A binder for this site on ureidoglycolate hydrolase faces a problem of mixed chemistry. The surface is mostly loops, with nonpolar side chains lying among charged groups and exposed backbone, and covering the first risks burying the others without a hydrogen-bond partner.

Target sequence: MIYTSSKSPPVRRRLARKDQRDKISMHEKSIKIQPLTQANFAPFGDVIEKDNHDFFPINQGLTERYHALSLAQVSGENVAVGMSIFHNLCATEIPFKIDMLERHPYGSQSFIPLQQQQFIIIVALPLDQTQPDEQQIFAFLSNGKQGITYHQGVWHHPLITLEANSDFLVVDRIGEGKNCDVHDLVESRWVVE

Starting binder, a 63-residue miniprotein: VNYDELTPEEWLERAAAIRRRARARGPYTPSGGLSAEDRQEIAFLARARGLTFWEVRDIVAAL

Here is the predicted structure of the unmutated complex.
């Protein structure tokens, strides 16, 4: 039978706020969450938003088109750009720990929130052609009016949401071949406010 | 390519090539014309000089 990965998120347990803070020591590495902006996200992809973008009228002036805010990329034979819904079941509490990053070497991946919800984006700059630079991991908080596209091959963490049952339109590659590289961090990172 | 061994001229030539490719793709791309490969090269150029990605991107834009 087909094997599924055992990399499911840990089962959430109720933790007192004090207990979570006690897990972070002065010797553990942490990443401070920043606001998501196109300027700080530029190495990693596009921020899909109307703010600070030009538009032009269409439909005899009844529609304003914010044109080409992101362009989907795919590589390989017999591939398409598809649209899927990711329904994220659980809310993640801040602070939380990450221990891996992934990338999609053969396509971009867009996430557009369907409920105007905020979400957390975690990305890393490359160290070389095969690994992220673990000294350059960044965390961003979207503002509820923003989607993103990870450019092809960008190291990132799987979707993290702050509310349960959170829906996203996802635009990414549909095709054969392995399109997910995983890198386990040498040292975990706490993601903090 | 071994980015740590680039001479200053070779380094600048690679940065200028990134700018030329970006401009050729035009102003209507959301990334200012930078491809995924261009961004990866910016990251490597930056590390080779102890600069940030954003510093090298600004250098590229000014060329």
């Amino acid at each position: 039978m087909i094997y599924t990965s055992s990399k499911s998120p840990p089962v959430r347990r109720r933790l007192a706020r004090k207990d979570q803070r006690d897990k972070i020591s002065m010797h553990e590495k942490s990443i401070k969450i920043q606001p998501l902006t196109q300027a700080n996200f530029a190495p990693f992809g596009d921020v899909i938003e109307k703010d600070n973008h030009d538009f032009f009228p269409i439909n005899q002036g009844l529609t304003e088109r914010y044109h080409a805010l992101s362009l989907a990329q795919v590589s390989g034979e017999n591939v398409a750009v598809g649209m899927s819904i990711f329904h994220n079941l659980c809310a993640t509490e801040i602070p939380f720990k990450i221990d891996m990053l992934e990338r999609h070497p053969y396509g971009s991946q867009s996430f557009i929130p369907l409920q105007q919800q905020q979400f957390i984006i975690i990305v890393a700059l490359p160290l070389d052609q095969t690994q992220p630079d673990e000294q350059q991991i960044f965390a961003f908080l979207s503002n509820g009016k923003q989607g993103i596209t990870y450019h092809q091959g960008v190291w990132h963490h799987p979707l993290i949401t702050l509310e349960a049952n959170s829906d996203f339109l996802v635009v990414d590659r549909i095709g054969e071949g392995k399109n997910c590289d995983v890198h386990d961090l040498v040292e975990s990172r706490w993601v903090v406010e | 390519v071994n980015y740590d061994e680039l001479t200053p001229e070779e380094w600048l030539e690679r940065a200028a090539a990134i700018r030329r490719r970006a401009r050729a793709r035009g102003p209507y791309t959301p990334s200012g014309g930078l491809s995924a490969e261009d961004r990866q090269e910016i990251a490597f150029l930056a590390r080779a000089r102890g600069l940030t990605f954003w510093e090298v991107r600004d250098i590229v834009a000014a060329l």

All structures and binding effects here are computed, not measured. Each design mutates the binder and is compared with the parent sequence, the best one up to that point.

Q: What happens on changing tyrosine 28 to arginine and alanine 36 to leucine?

A: Computed binding goes up, and this becomes the parent sequence. Loop position 28 only grazes the target's Ala68 either way. In helix 2, Ala36 brushes the target's Gln152, whereas the larger Leu36 rests against its Gly153. Meanwhile the binder's Thr29 and Pro30 rearrange their contacts, and its Arg39 loses a hydrogen bond to the target's His151. Neither mutation can be credited alone.

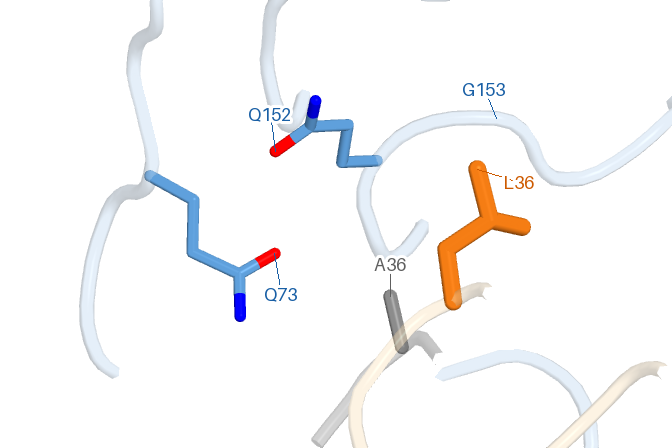
Alanine 36 to leucine near the target's Gln73, Gln152 and Gly153, with the old side chain gray, the new one orange and target residues blue. In every panel, a dashed line is a polar contact in that particular model; the discussion ignores those that don't recur across predictions.

Q: What about leucine 36 to glycine?

A: Predicted affinity is about the same, so the parent stays. Contact with the target's Gly153 goes, as do hydrogen bonds from the binder's Ser31, but the binder's Arg28 reaches the target's Leu71 and Arg39 switches its hydrogen bond from the target's Gln152 backbone to His151. Leucine's bulk seems dispensable.

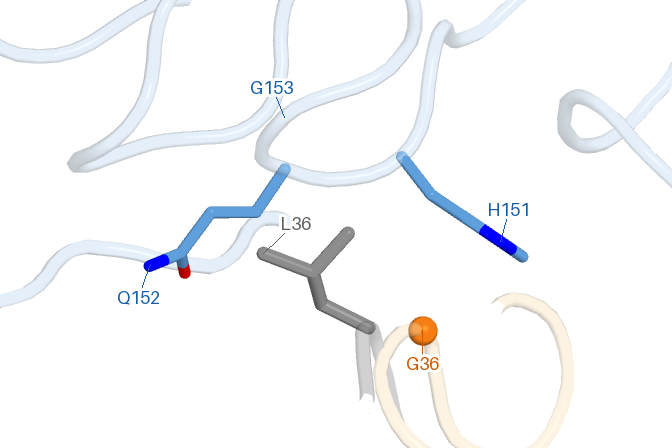
Leucine 36 to glycine, with the target's His151, Gln152 and Gly153.

Q: How does arginine 57 to tryptophan fare?

A: It is predicted to weaken binding and is dropped. This helix 3 position goes from skimming the target's Ala42 to lying against it, but the binder's Trp54 loses contact with the target's Phe44. The bulky ring may disturb its neighbor.

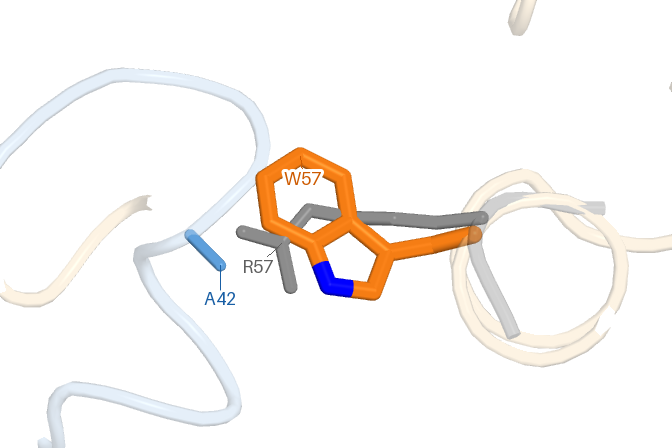
Arginine 57 to tryptophan beside the target's Ala42.

Q: What follows from proline 30 to phenylalanine with phenylalanine 53 to leucine?

A: Computed binding goes down sharply, and no reliable complex emerges. In the parent, the binder's loop residue Pro30 meets the target's Gln38, His53 and Leu69, while Phe53 in helix 3 covers the target's Pro43 and Leu125. Losing either the loop's rigidity or the aromatic cover could be responsible.

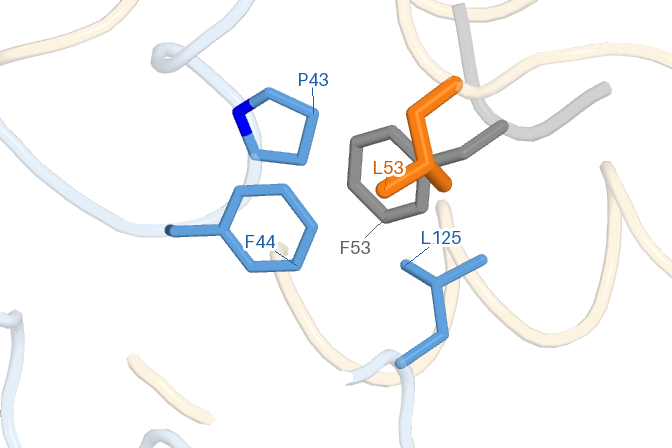
Phenylalanine 53 to leucine, with the target's Pro43, Phe44 and Leu125.

Q: And threonine 29 to asparagine with serine 31 to asparagine?

A: Predicted affinity is far lower, and the binder's placement becomes uncertain. Both original loop residues hydrogen-bond to the target's Asp46, and Ser31 also bonds to its His151. Asparagine is polar too, but its longer amide may not fit where a small hydroxyl does.

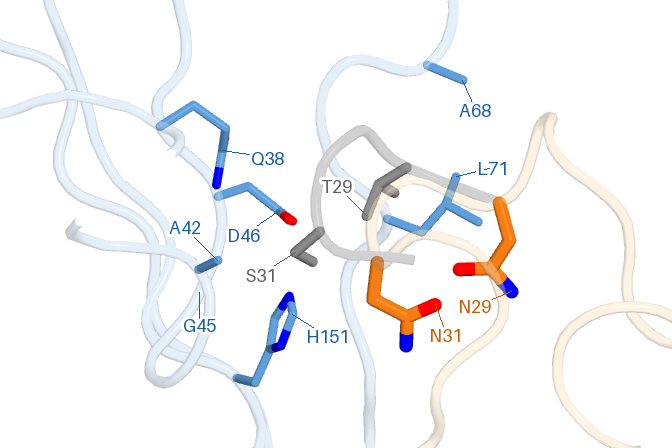
Threonine 29 and serine 31 to asparagine, near the target's Asp46, Leu71 and His151.

Q: What is the effect of tryptophan 54 to phenylalanine?

A: This mutation is predicted to weaken binding greatly, leaving no trustworthy model. In helix 3, Trp54 hydrogen-bonds to the backbone of the target's Ala39 and nestles against its Asn40, Pro43, Phe44 and Phe138. Phenylalanine is smaller and lacks the indole NH, so an aromatic ring alone appears insufficient.

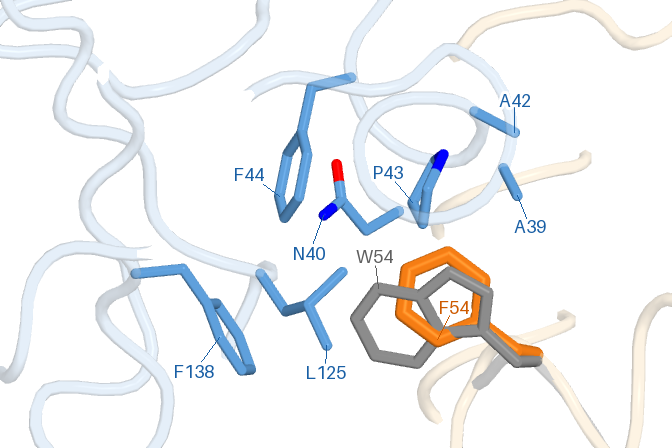
Tryptophan 54 to phenylalanine, overlaid on the parent's pose, with the target's Ala39, Asn40, Pro43 and Phe138.

Q: What comes of proline 30 to methionine plus arginine 47 to tyrosine?

A: Computed binding goes down steeply, with no dependable arrangement. The parent's Arg47, in helix 2, forms a salt bridge with the target's Asp133 and hydrogen-bonds to the backbone of its Pro126 and Leu127. Tyrosine cannot supply that charge, and methionine may loosen the loop. The two effects cannot be separated.

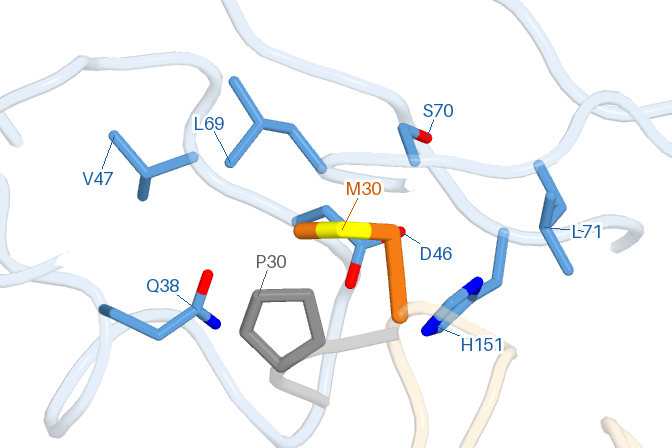
Proline 30 to methionine, overlaid on the parent's pose, near the target's Gln38, Leu69, Ser70 and Leu71.

Q: What if leucine 36 goes to glycine, arginine 39 to lysine, glutamine 40 to phenylalanine and phenylalanine 44 to tyrosine?

A: Predicted affinity is much higher, and all four helix 2 mutations enter the parent sequence. Lys39 gives up arginine's hydrogen bond to the target's Gln152 backbone for bonds to its Ala42 backbone and His151. Where Gln40 touches the target's Pro126 and Gln129, Phe40 spreads across Pro126, Gly153 and Val154, a nonpolar patch suited to a ring. Tyr44 keeps phenylalanine's contact with the target's Asp128, adds Pro126, and hydrogen-bonds to the Asp128 backbone.

These gains plausibly outweigh the lost bonds between the binder's Ser31 and the target's Asp46. Gly36 makes little difference when tried alone, so the benefit probably lies among the other three.

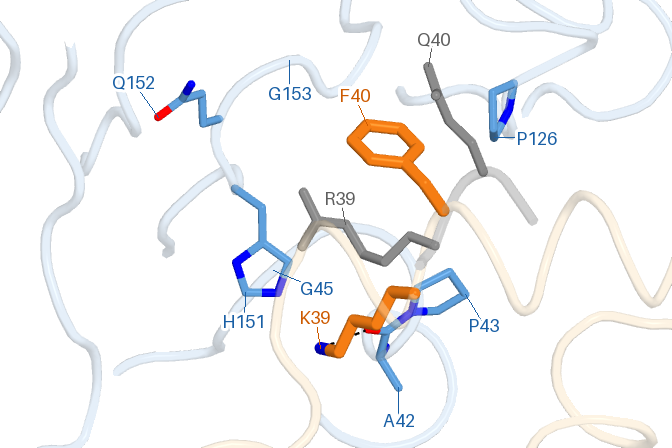
Arginine 39 to lysine and glutamine 40 to phenylalanine, with the target's Ala42, Pro43, Pro126, His151 and Gly153.

Q: What does phenylalanine 53 to leucine do by itself?

A: Computed binding goes down heavily, and the complex cannot be modelled with confidence. The parent's Phe53 sits on the target's Ala42 and Pro43. Leucine is also hydrophobic, so the broad, flat ring probably matters. This mutation might also account for the earlier loss when it accompanies Phe30.

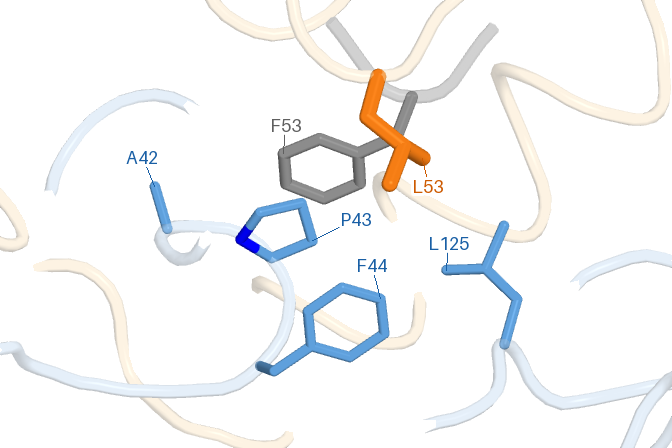
Phenylalanine 53 to leucine, with the target's Ala42, Pro43, Phe44 and Leu125.

Q: How about tyrosine 44 to histidine with phenylalanine 53 to methionine?

A: The pair is predicted to weaken binding severely, and no clear binding mode remains. Histidine may be too short to reproduce Tyr44's bond to the target's Asp128 backbone, while methionine offers the target's Pro43 no ring. Either could be the cause.

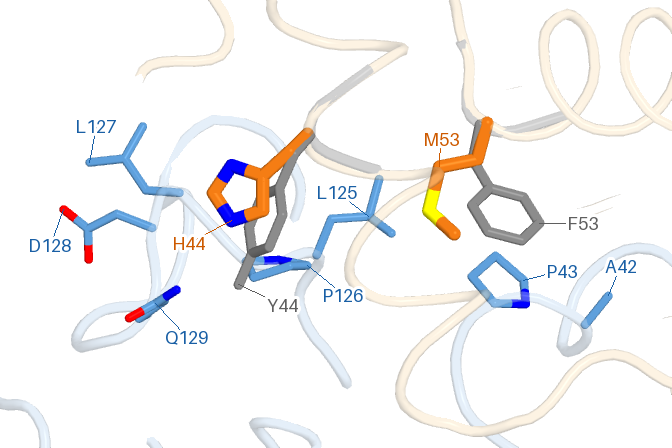
Tyrosine 44 to histidine and phenylalanine 53 to methionine, overlaid on the parent's pose, with the target's Pro43, Pro126 and Asp128.

Q: What results from arginine 28 to glutamine, proline 30 to methionine, lysine 39 to glutamate and tyrosine 44 to serine?

A: Predicted affinity is far lower, with the binder's position unresolved. Arg28 has little contact to lose, but Pro30 lies along the target's Leu69, Ser70 and Leu71. Glutamate cannot donate Lys39's hydrogen bond to the target's Ala42 backbone, and serine lacks Tyr44's ring and reach. No single cause can be isolated.

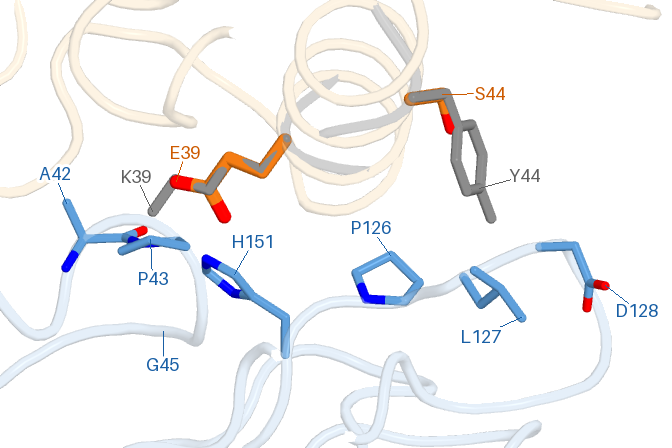
Lysine 39 to glutamate and tyrosine 44 to serine, overlaid on the parent's pose, with the target's Ala42, Pro126, Asp128 and His151.

Q: And arginine 47 to aspartate with phenylalanine 53 to arginine?

A: Computed binding goes down by a wide margin, without a credible complex. Aspartate would replace the salt bridge to the target's Asp133 with like charges, and arginine would bring a charge onto its nonpolar Ala42 and Pro43. Both are plausible liabilities.

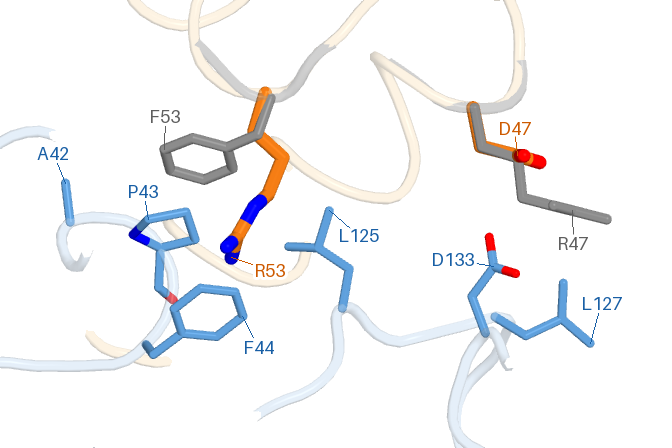
Arginine 47 to aspartate and phenylalanine 53 to arginine, overlaid on the parent's pose, with the target's Pro43, Leu127 and Asp133.

Q: What happens with glutamate 37 to isoleucine?

A: It is predicted to weaken binding drastically, and no convincing fit is found. Glu37, in helix 2, only brushes the target's Gln73, so the contacts do not explain the loss.

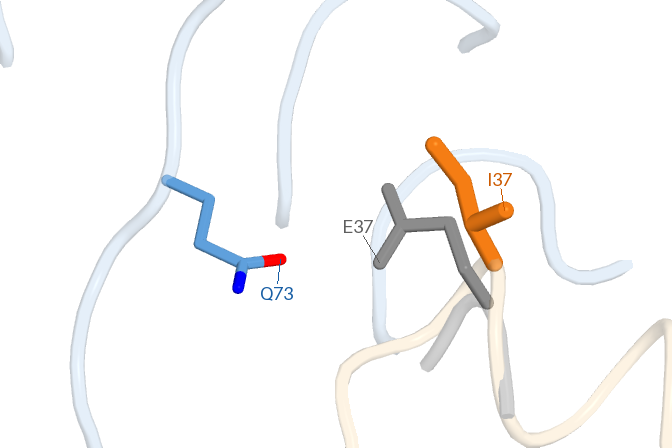
Glutamate 37 to isoleucine beside the target's Gln73.

Q: What is the result of arginine 57 to glutamine?

A: Predicted affinity is higher, and Gln57 joins the parent sequence. Both residues make only glancing contact with the target's Ala42, so the contacts offer no explanation. Given the tryptophan result, this position may prefer a modest, neutral side chain.

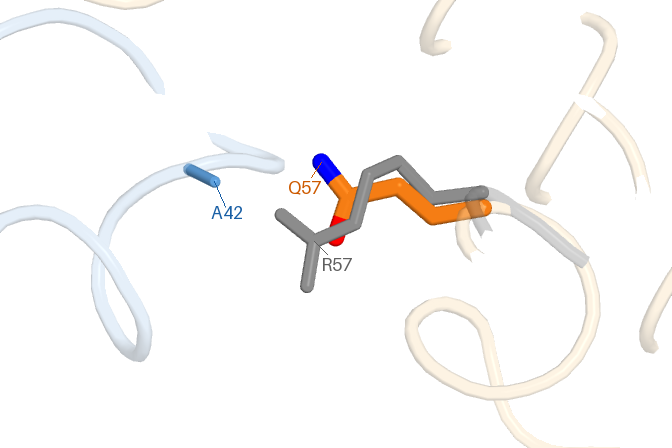
Arginine 57 to glutamine beside the target's Ala42.

Q: What about glycine 36 to alanine, lysine 39 to arginine, phenylalanine 40 to aspartate and tyrosine 44 to phenylalanine?

A: Computed binding goes down sharply, the binder shifts, and the parent stays. Ala36 merely skims the target's Gln152. Arg39 bonds to that residue's backbone in place of lysine's partners, Ala42 and His151. Asp40 leaves the target's nonpolar patch for Gln129, and Phe44 holds no steady contact. New contacts from the binder's loop apparently do not compensate. This supports the value of Lys39, Phe40 and Tyr44 as a group.

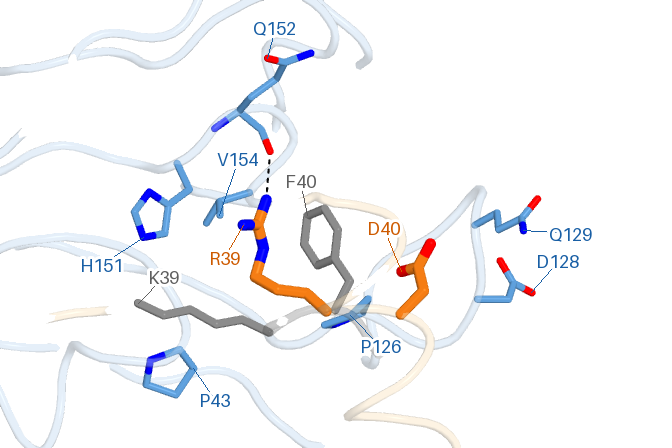
Lysine 39 to arginine and phenylalanine 40 to aspartate, with the target's Pro126, Gln129, His151, Gln152 and Val154.

The best design overall carries Arg28, Gly36, Lys39, Phe40, Tyr44 and Gln57. It forms a confidently modelled interface, with predicted affinity far higher than at the start.

Final sequence: VNYDELTPEEWLERAAAIRRRARARGPRTPSGGLSGEDKFEIAYLARARGLTFWEVQDIVAAL

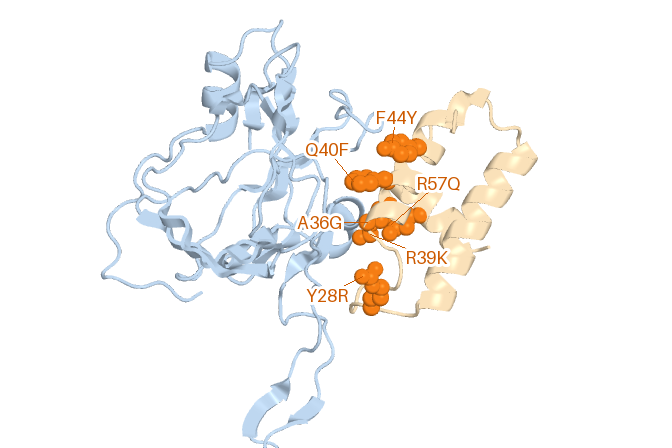
The final complex, with the target pale blue, the binder pale orange and side chains that differ from the start as orange spheres.

The predictions favor aromatic cover combined with well-placed hydrogen-bond donors. In the binder's helix 3, that means phenylalanine at 53 over the target's Pro43 and Leu125, and tryptophan at 54 reaching its Ala39 backbone and Phe138. These have the firmest evidence, from single mutations.

In helix 2, where the evidence comes from combinations, the predictions favor lysine at 39 for the target's Ala42 backbone and His151, phenylalanine at 40 for its Pro126, Gly153 and Val154, tyrosine at 44 for its Asp128 backbone, and arginine at 47 for its Asp133. They also favor keeping the binder's Thr29, Pro30 and Ser31 loop and its Glu37, with glutamine at 57, while position 36 tolerates leucine or glycine.

They disfavor smaller replacements at 53 and 54, tryptophan at 57, isoleucine at 37 and, less certainly, acidic residues at 39, 40 or 47.